# Editing a minibinder against ribonuclease H

The target is a bacterial ribonuclease H.

Target sequence: MMERIRVYVDGCSLGNPGPGGYAALIKVDGEEIVISGGAPFSTNNRMELLAVIKALSFFKEPKEIIIFSDSEYVIKGATEWLLTWKKRGFKTSSGEPVKNLDLWRELERWLSFHQVRFEKVPAHSGHPENERVDRLAKREAKKWQKNIS

Starting binder sequence: QEKKLSREELREAAISFLEVFIQGKEAEEFKEMSDEELYELFKKYVKKYGKEKSKDKKMYRFFLQVLKQMAELAQ

Co-folded model of the target and the binder:
């Protein structure tokens, strides 16, 4: 029996758009792996998506993964909107490309590669893993904010 | 007081900015652009951003600095 991998993600920007940061905490086989990074200019939603993408891309073999996120945008996009977007060529009802198309296409490829389930974590729930990734993501964003001042 | 950024830092700043505003491009497409191609596209969108009333003035000044330094790379 393969143990399911647990991933906790968060992303943020200081201003929206503004300096951004993302983080993922991966728990596998009793070990913890931390992935984090930043961007000089991004949005909250882009950083939330990127956190998931970076975590999934860490694994070179298909895995069973649970992603814990407090982002309604990521969860609804991945579990509800993505199917419709794929059928419509990633366009809105008005014919415009969906926002963050570049990241949604990449995420879709990783969702096809792995077996992924999403779990919503309530914001400000006091959950230790969510607090850790929140702090890491903010730390990365602040590194870029400091460079801009 | 102007901070000098490396070529890689200049490209990263420009690409991150463009990714916010341009839909329909893959991440690799920006990375594969020449310095001149990236500069011209970045210049276009920085000018658009400068006209927005809601712009972050510190970020705008930062991107003007990036644009200036990228002009030197594009020669």
């Amino acid at each position: 029996m393969m143990e399911r991998i647990r991933v906790y993600v968060d992303g943020c920007s200081l201003g929206n758009p503004g300096p951004g940061g993302y983080a993922a905490l991966i728990k596998v086989d009793g070990e913890e792996i931390v992935i984090s990074g930043g961007a000089p200019f991004s949005t909250n939603n882009r950083m939330e998506l990127l956190a998931v993408i970076k975590a999934l891309s860490f694994f070179k073999e298909p895995k069973e993964i649970i992603i814990f996120s407090d982002s309604e945008y990521v969860i609804k996009g991945a579990t509800e909107w993505l199917l419709t977007w794929k059928k419509r060529g990633f366009k809105t009802s008005s014919g415009e490309p969906v926002k963050n198309l570049d990241l949604w296409r990449e995420l879709e490829r990783w969702l096809s590669f792995h077996q992924v389930r999403f779990e919503k974590v309530p914001a400000h729930s006091g959950h230790p893993e969510n607090e850790r990734v929140d702090r890491l993501a903010k730390r990365e964003a602040k590194k870029w904010q400091k460079n801009i001042s | 007081q102007e901070k000098k950024l490396s070529r890689e830092e200049l490209r990263e700043a420009a690409i991150s900015f463009l990714e916010v505003f341009i839909q329909g491009k893959e991440a690799e497409e920006f990375k594969e652009m020449s310095d001149e191609e990236l500069y011209e596209l970045f210049k276009k969108y920085v000018k658009k951003y400068g006209k927005e009333k809601s712009k972050d003035k510190k970020m705008y000044r930062f991107f003007l600095q990036v644009l200036k330094q990228m002009a030197e790379l594009a020669q």

All structures and binding outcomes here are computed predictions, not measurements.

## Trial 1: S16R and E19S

The starting binder, our first template, is changed by S16R and E19S, and predicted binding is greatly impaired. In the template's first helix, S16 rests against target P40 and F41 and hydrogen-bonds to the F41 backbone. Binder E19 forms a salt bridge with target R46, but also lies near the like-charged target D102. The variant cannot be placed reliably on the target. Arginine may be too large for the serine's site, though the two edits cannot be separated.

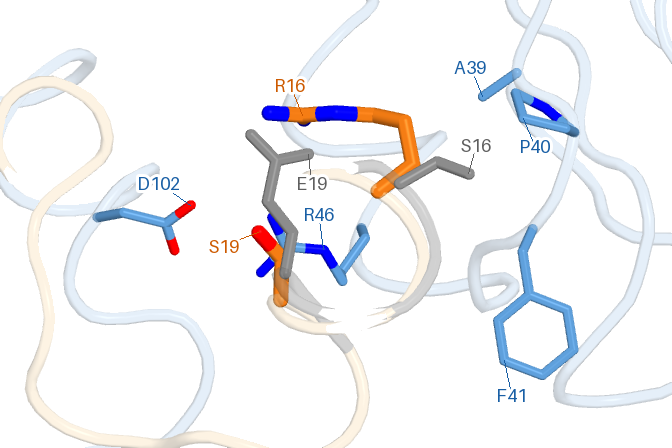
S16R and E19S near target P40, F41, R46 and D102, with old side chains gray, new ones orange and target residues blue. Dashes in these pictures mark polar contacts in a single prediction; the text follows the consensus of the predictions, so the two can differ.

## Trial 2: E26T

If the binder takes on E26T, its engagement with the target is predicted to be roughly preserved. E26, in a binder loop, makes salt bridges with target R105 and R109, whereas threonine only grazes target D102. The bridges seem to add little, as is common when water competes for charged groups. The template is unchanged.

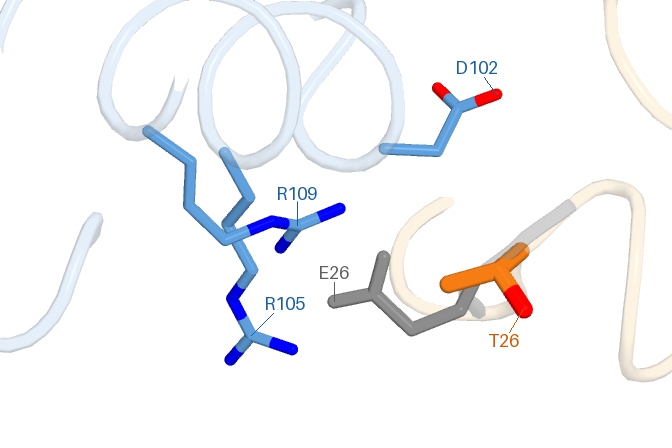
E26T beside target D102, R105 and R109.

## Trial 3: K3I and E26A

Given K3I and E26A, the binder is expected to bind about as well as before. Binder loop residue K3 hydrogen-bonds to target N147, which isoleucine merely brushes. Alanine at binder position 26 gives up the salt bridges, as threonine did. Neither polar interaction appears essential, and neither edit is kept.

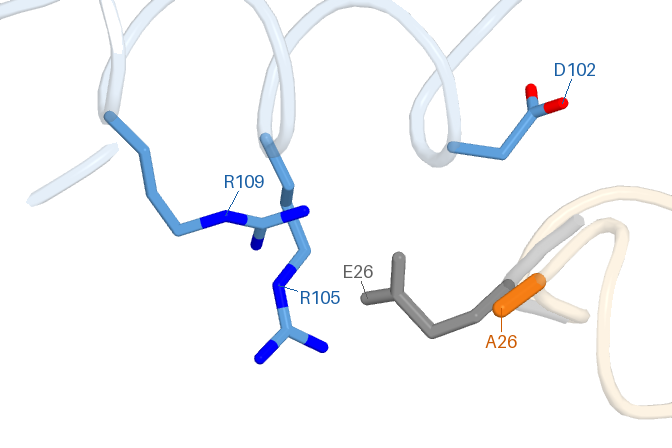
E26A with target D102, R105 and R109.

## Trial 4: S16D and Y49E

For S16D and Y49E, predicted binding is far lower, so the template stays. Binder Y49, in the third helix, lightly touches target F41, so both edits bring negative charge toward the same aromatic residue. No dependable complex emerges. The cost of stripping water from a carboxylate is a plausible cause at either position.

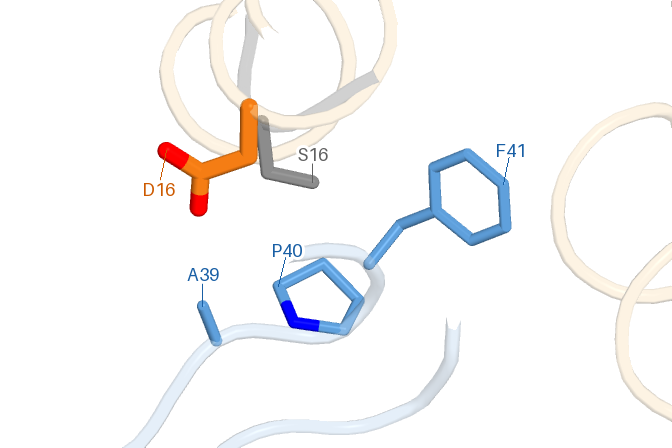
S16D near target A39, P40 and F41.

## Trial 5: S16D and Q23M

The binder carrying S16D and Q23M falls far short of the template in predicted binding and is set aside. Binder loop residue Q23 lies against target P97 and K99 and hydrogen-bonds to the backbone of target N100, a bond that methionine's side chain is ill suited to replace. The variant's placement is again uncertain. Suspicion falls on the repeated S16D, but Q23M may contribute.

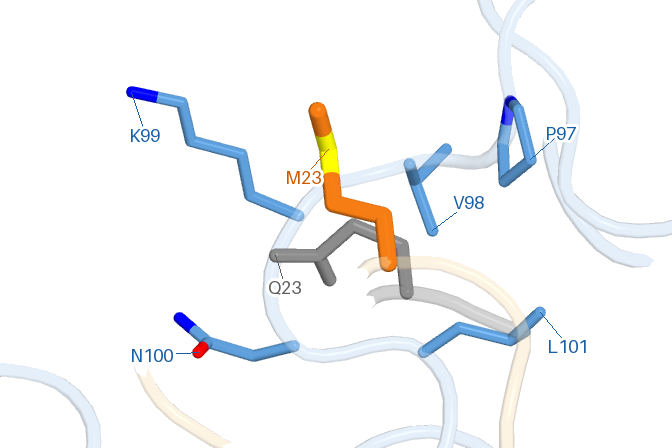
Q23M beside target P97, K99 and N100.

## Trial 6: E19Y and Y49V

Modelling E19Y and Y49V suggests poorer binding, and the template stands. Binder Y19 leans on target R46 in place of the salt bridge, while the shorter V49 has no lasting contact with the target. Elsewhere, binder V20 loses target S42 and binder Q23 loses target P97. The interface seems to loosen, and either edit could be responsible.

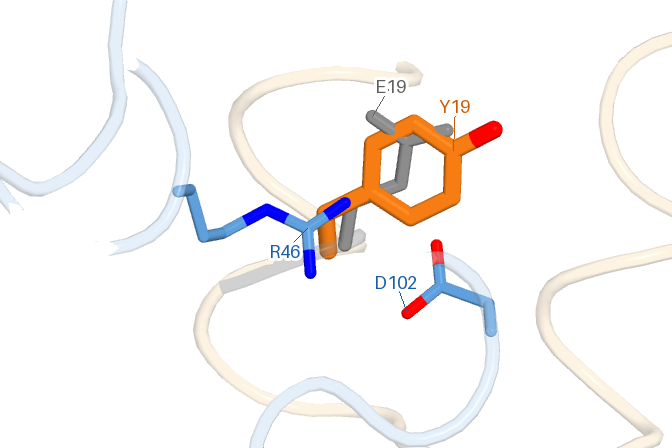
E19Y with target R46 and D102.

## Trial 7: V20R

The binder is changed by V20R, and a large predicted loss of binding follows. Valine, in the first helix, nestles among target P17, F41 and S42, of which arginine retains only F41. Binder E12 and A13 also lose target P40, and binder Q23 loses target P97. New contacts from binder K3 and F62 around target W144 and N147 do not compensate. This site probably needs a compact nonpolar side chain, and V20 stays.

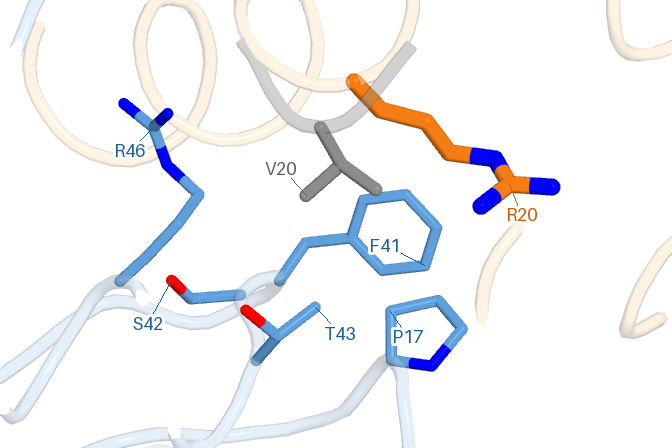
V20R among target P17, F41, S42, T43 and R46.

## Trial 8: S16H and Y49M

If the binder takes on S16H and Y49M, its modelled engagement is severely impaired, so neither is kept. Histidine contacts target A39 and P40 but lacks serine's hydrogen bond to the F41 backbone, and methionine finds no steady partner. Binder K3, E12 and Q23 lose contacts too. Every larger replacement for binder S16 has accompanied a steep decline, suggesting a tight site, although none was tested alone.

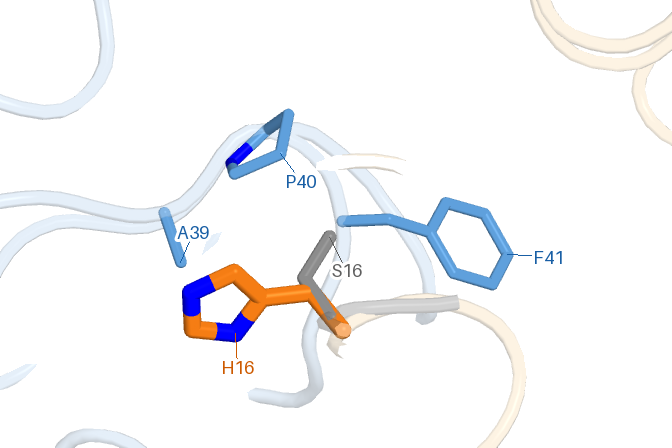
S16H against target A39, P40 and F41.

## Trial 9: F17D and E26K

Given F17D and E26K, the binder is expected to bind far worse, and the template remains. Binder F17, in the first helix, sits against target F41. Aspartate would put a charge at that nonpolar contact, while lysine would face the positive target R105 and R109. Both explanations are inferences, since the variant has no trustworthy bound structure.

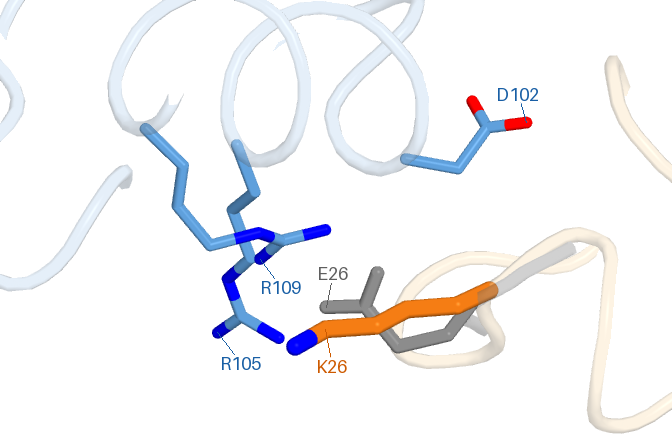
E26K near target D102, R105 and R109, with the variant laid onto the template's pose.

## Trial 10: S16E and F17H

For S16E and F17H, computed binding is far lower, and both are discarded. These neighboring binder positions both meet target F41 in the template. One becomes larger and charged, the other more polar, and no clear binding arrangement survives. The result fits a preference for close, largely nonpolar packing here.

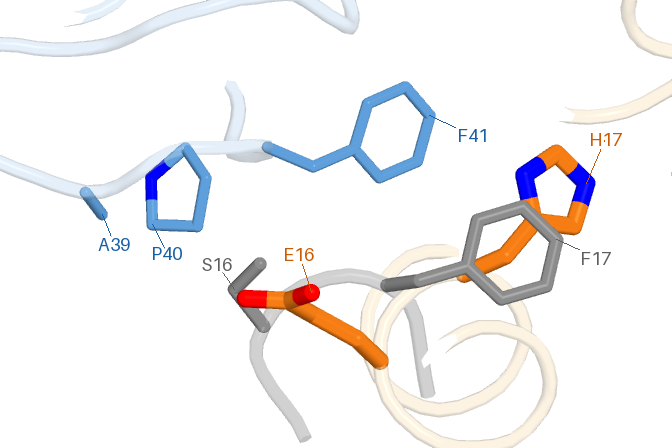
S16E and F17H near target A39, P40 and F41.

## Trial 11: F17L and F63L

The binder carrying F17L and F63L outperforms the template in predicted binding. Both phenylalanines press against target F41, from the first and fourth helices. Binder L17 keeps that contact, while L63 makes only a glancing one. Binder M59 gains target G18, and binder V20 loses target P17. Smaller hydrophobic side chains may let the helices settle better around F41, but neither edit can be credited alone. Both enter the template.

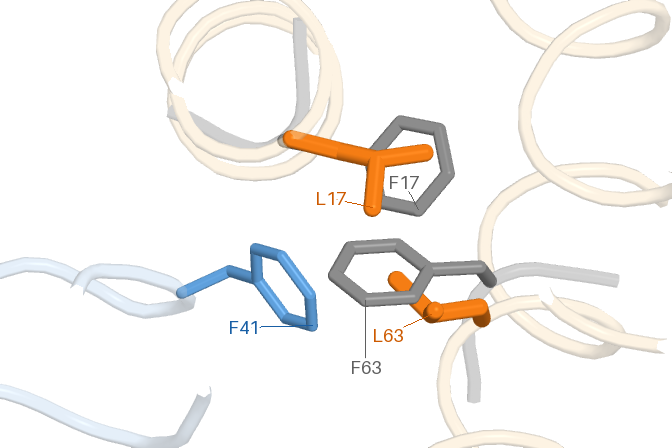
F17L and F63L around target F41.

## Trial 12: E12T

Modelling E12T suggests essentially unchanged binding. Binder E12, in the first helix, lies against target P40, which the shorter threonine only skims. That contact seems to matter little, and the template keeps E12.

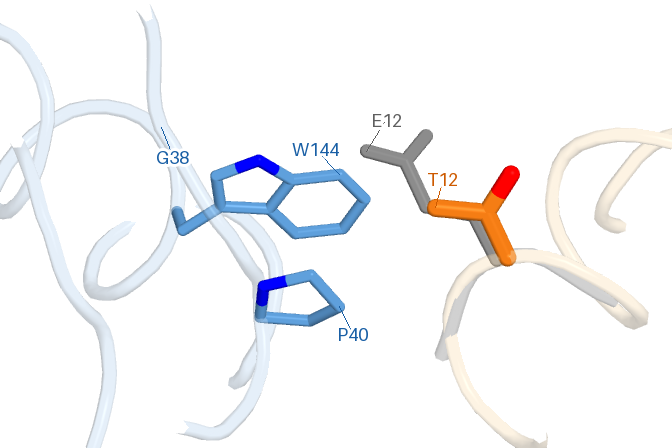
E12T beside target G38, P40 and W144.

## Trial 13: Y49V

The binder is changed by Y49V, and predicted binding is impaired. In the current template, Y49 rests against target F41, whereas valine makes no persistent target contact. Tyrosine's reach probably matters, so it stays. This edit may also account for some of the decline in trial 6, although the template then was different.

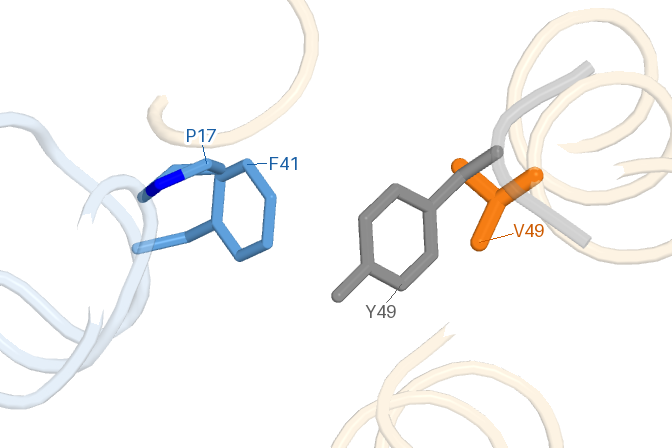
Y49V near target P17 and F41.

## Trial 14: E19L and E26S

If the binder takes on E19L and E26S, its engagement is predicted to be enhanced. The salt bridges from binder E19 to target R46 and from binder E26 to target R105 disappear. Leucine just brushes target R46 and D102, and serine grazes D102. Relief of the repulsion between E19 and D102 may outweigh the lost bridges, though the edits are not isolated. A salt bridge has to be judged together with its neighboring charges. Both edits join the template.

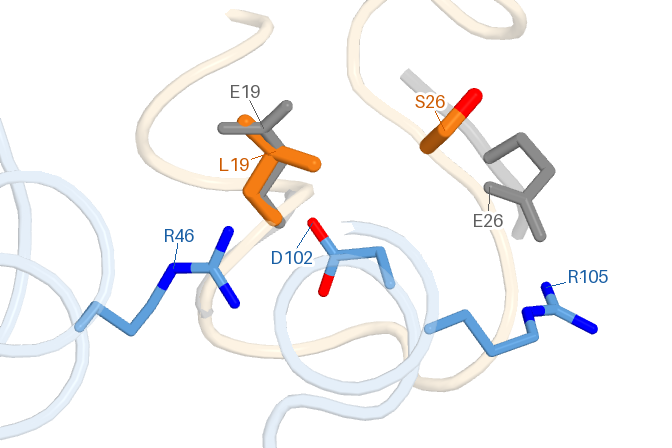
E19L and E26S with target R46, D102 and R105.

## Trial 15: A13V

Given A13V, the binder is expected to bind better. Alanine, in the first helix, contacts target P40. Valine keeps that contact and also reaches target W144, probably burying more nonpolar surface between the two rings. The edit is carried forward.

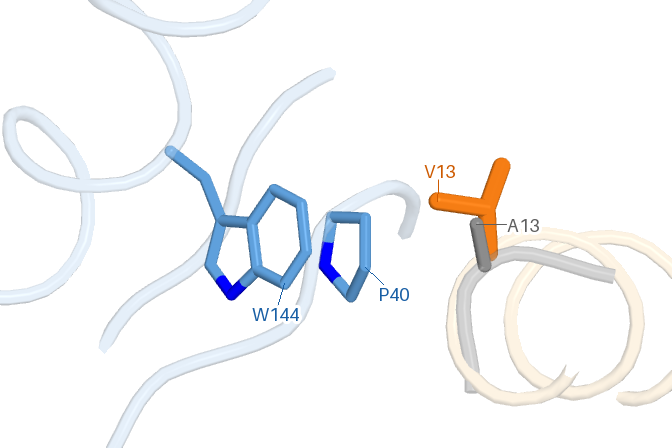
A13V beside target P40 and W144.

## Trial 16: L5F and S54E

For L5F and S54E, predicted binding is about steady. Neither binder loop position has a stable target contact in the template. Phenylalanine now meets target N147, while glutamate finds no regular partner. An added contact need not bring a benefit, and neither edit is kept.

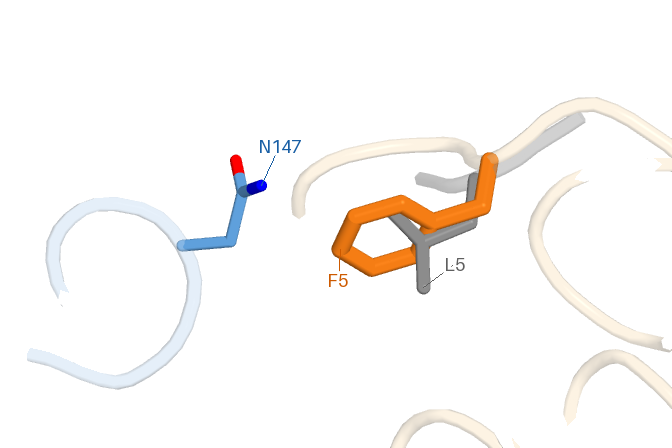
L5F next to target N147.

## The final design and what the target favors

The best design comes from trial 15. It carries A13V, F17L, E19L, E26S and F63L, and is predicted to bind far better than the start, with a confidently modelled interface.

Final sequence: QEKKLSREELREVAISLLLVFIQGKSAEEFKEMSDEELYELFKKYVKKYGKEKSKDKKMYRFLLQVLKQMAELAQ

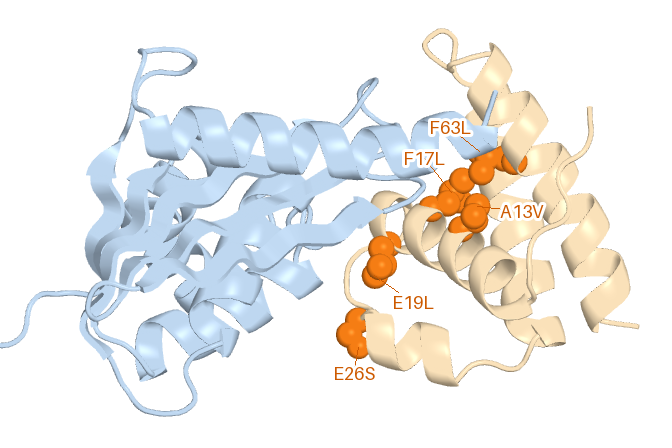
The final complex, with the target pale blue, the binder pale orange and side chains that differ from the start as orange spheres.

The predictions favor a largely hydrophobic cradle around target F41, formed by binder L17, V20, F21, Y49, M59 and L63. Leucines at 17 and 63 do better as a pair than phenylalanines, position 20 suits compact valine, and position 49 benefits from tyrosine's reach. Binder V13 extends the patch to target P40 and W144, while small S16 hydrogen-bonds to the target backbone. Binder M59 and F62 cover target I148, and binder Q23 bonds to the backbone of target N100, though their individual worth is untested.

Binder positions 3, 12 and 26 tolerate the uncharged replacements tried, and neutral residues at 19 and 26 together are favored over glutamates. The predictions argue against enlarging binder S16, shortening binder Y49, or bringing charge into the cradle around target F41.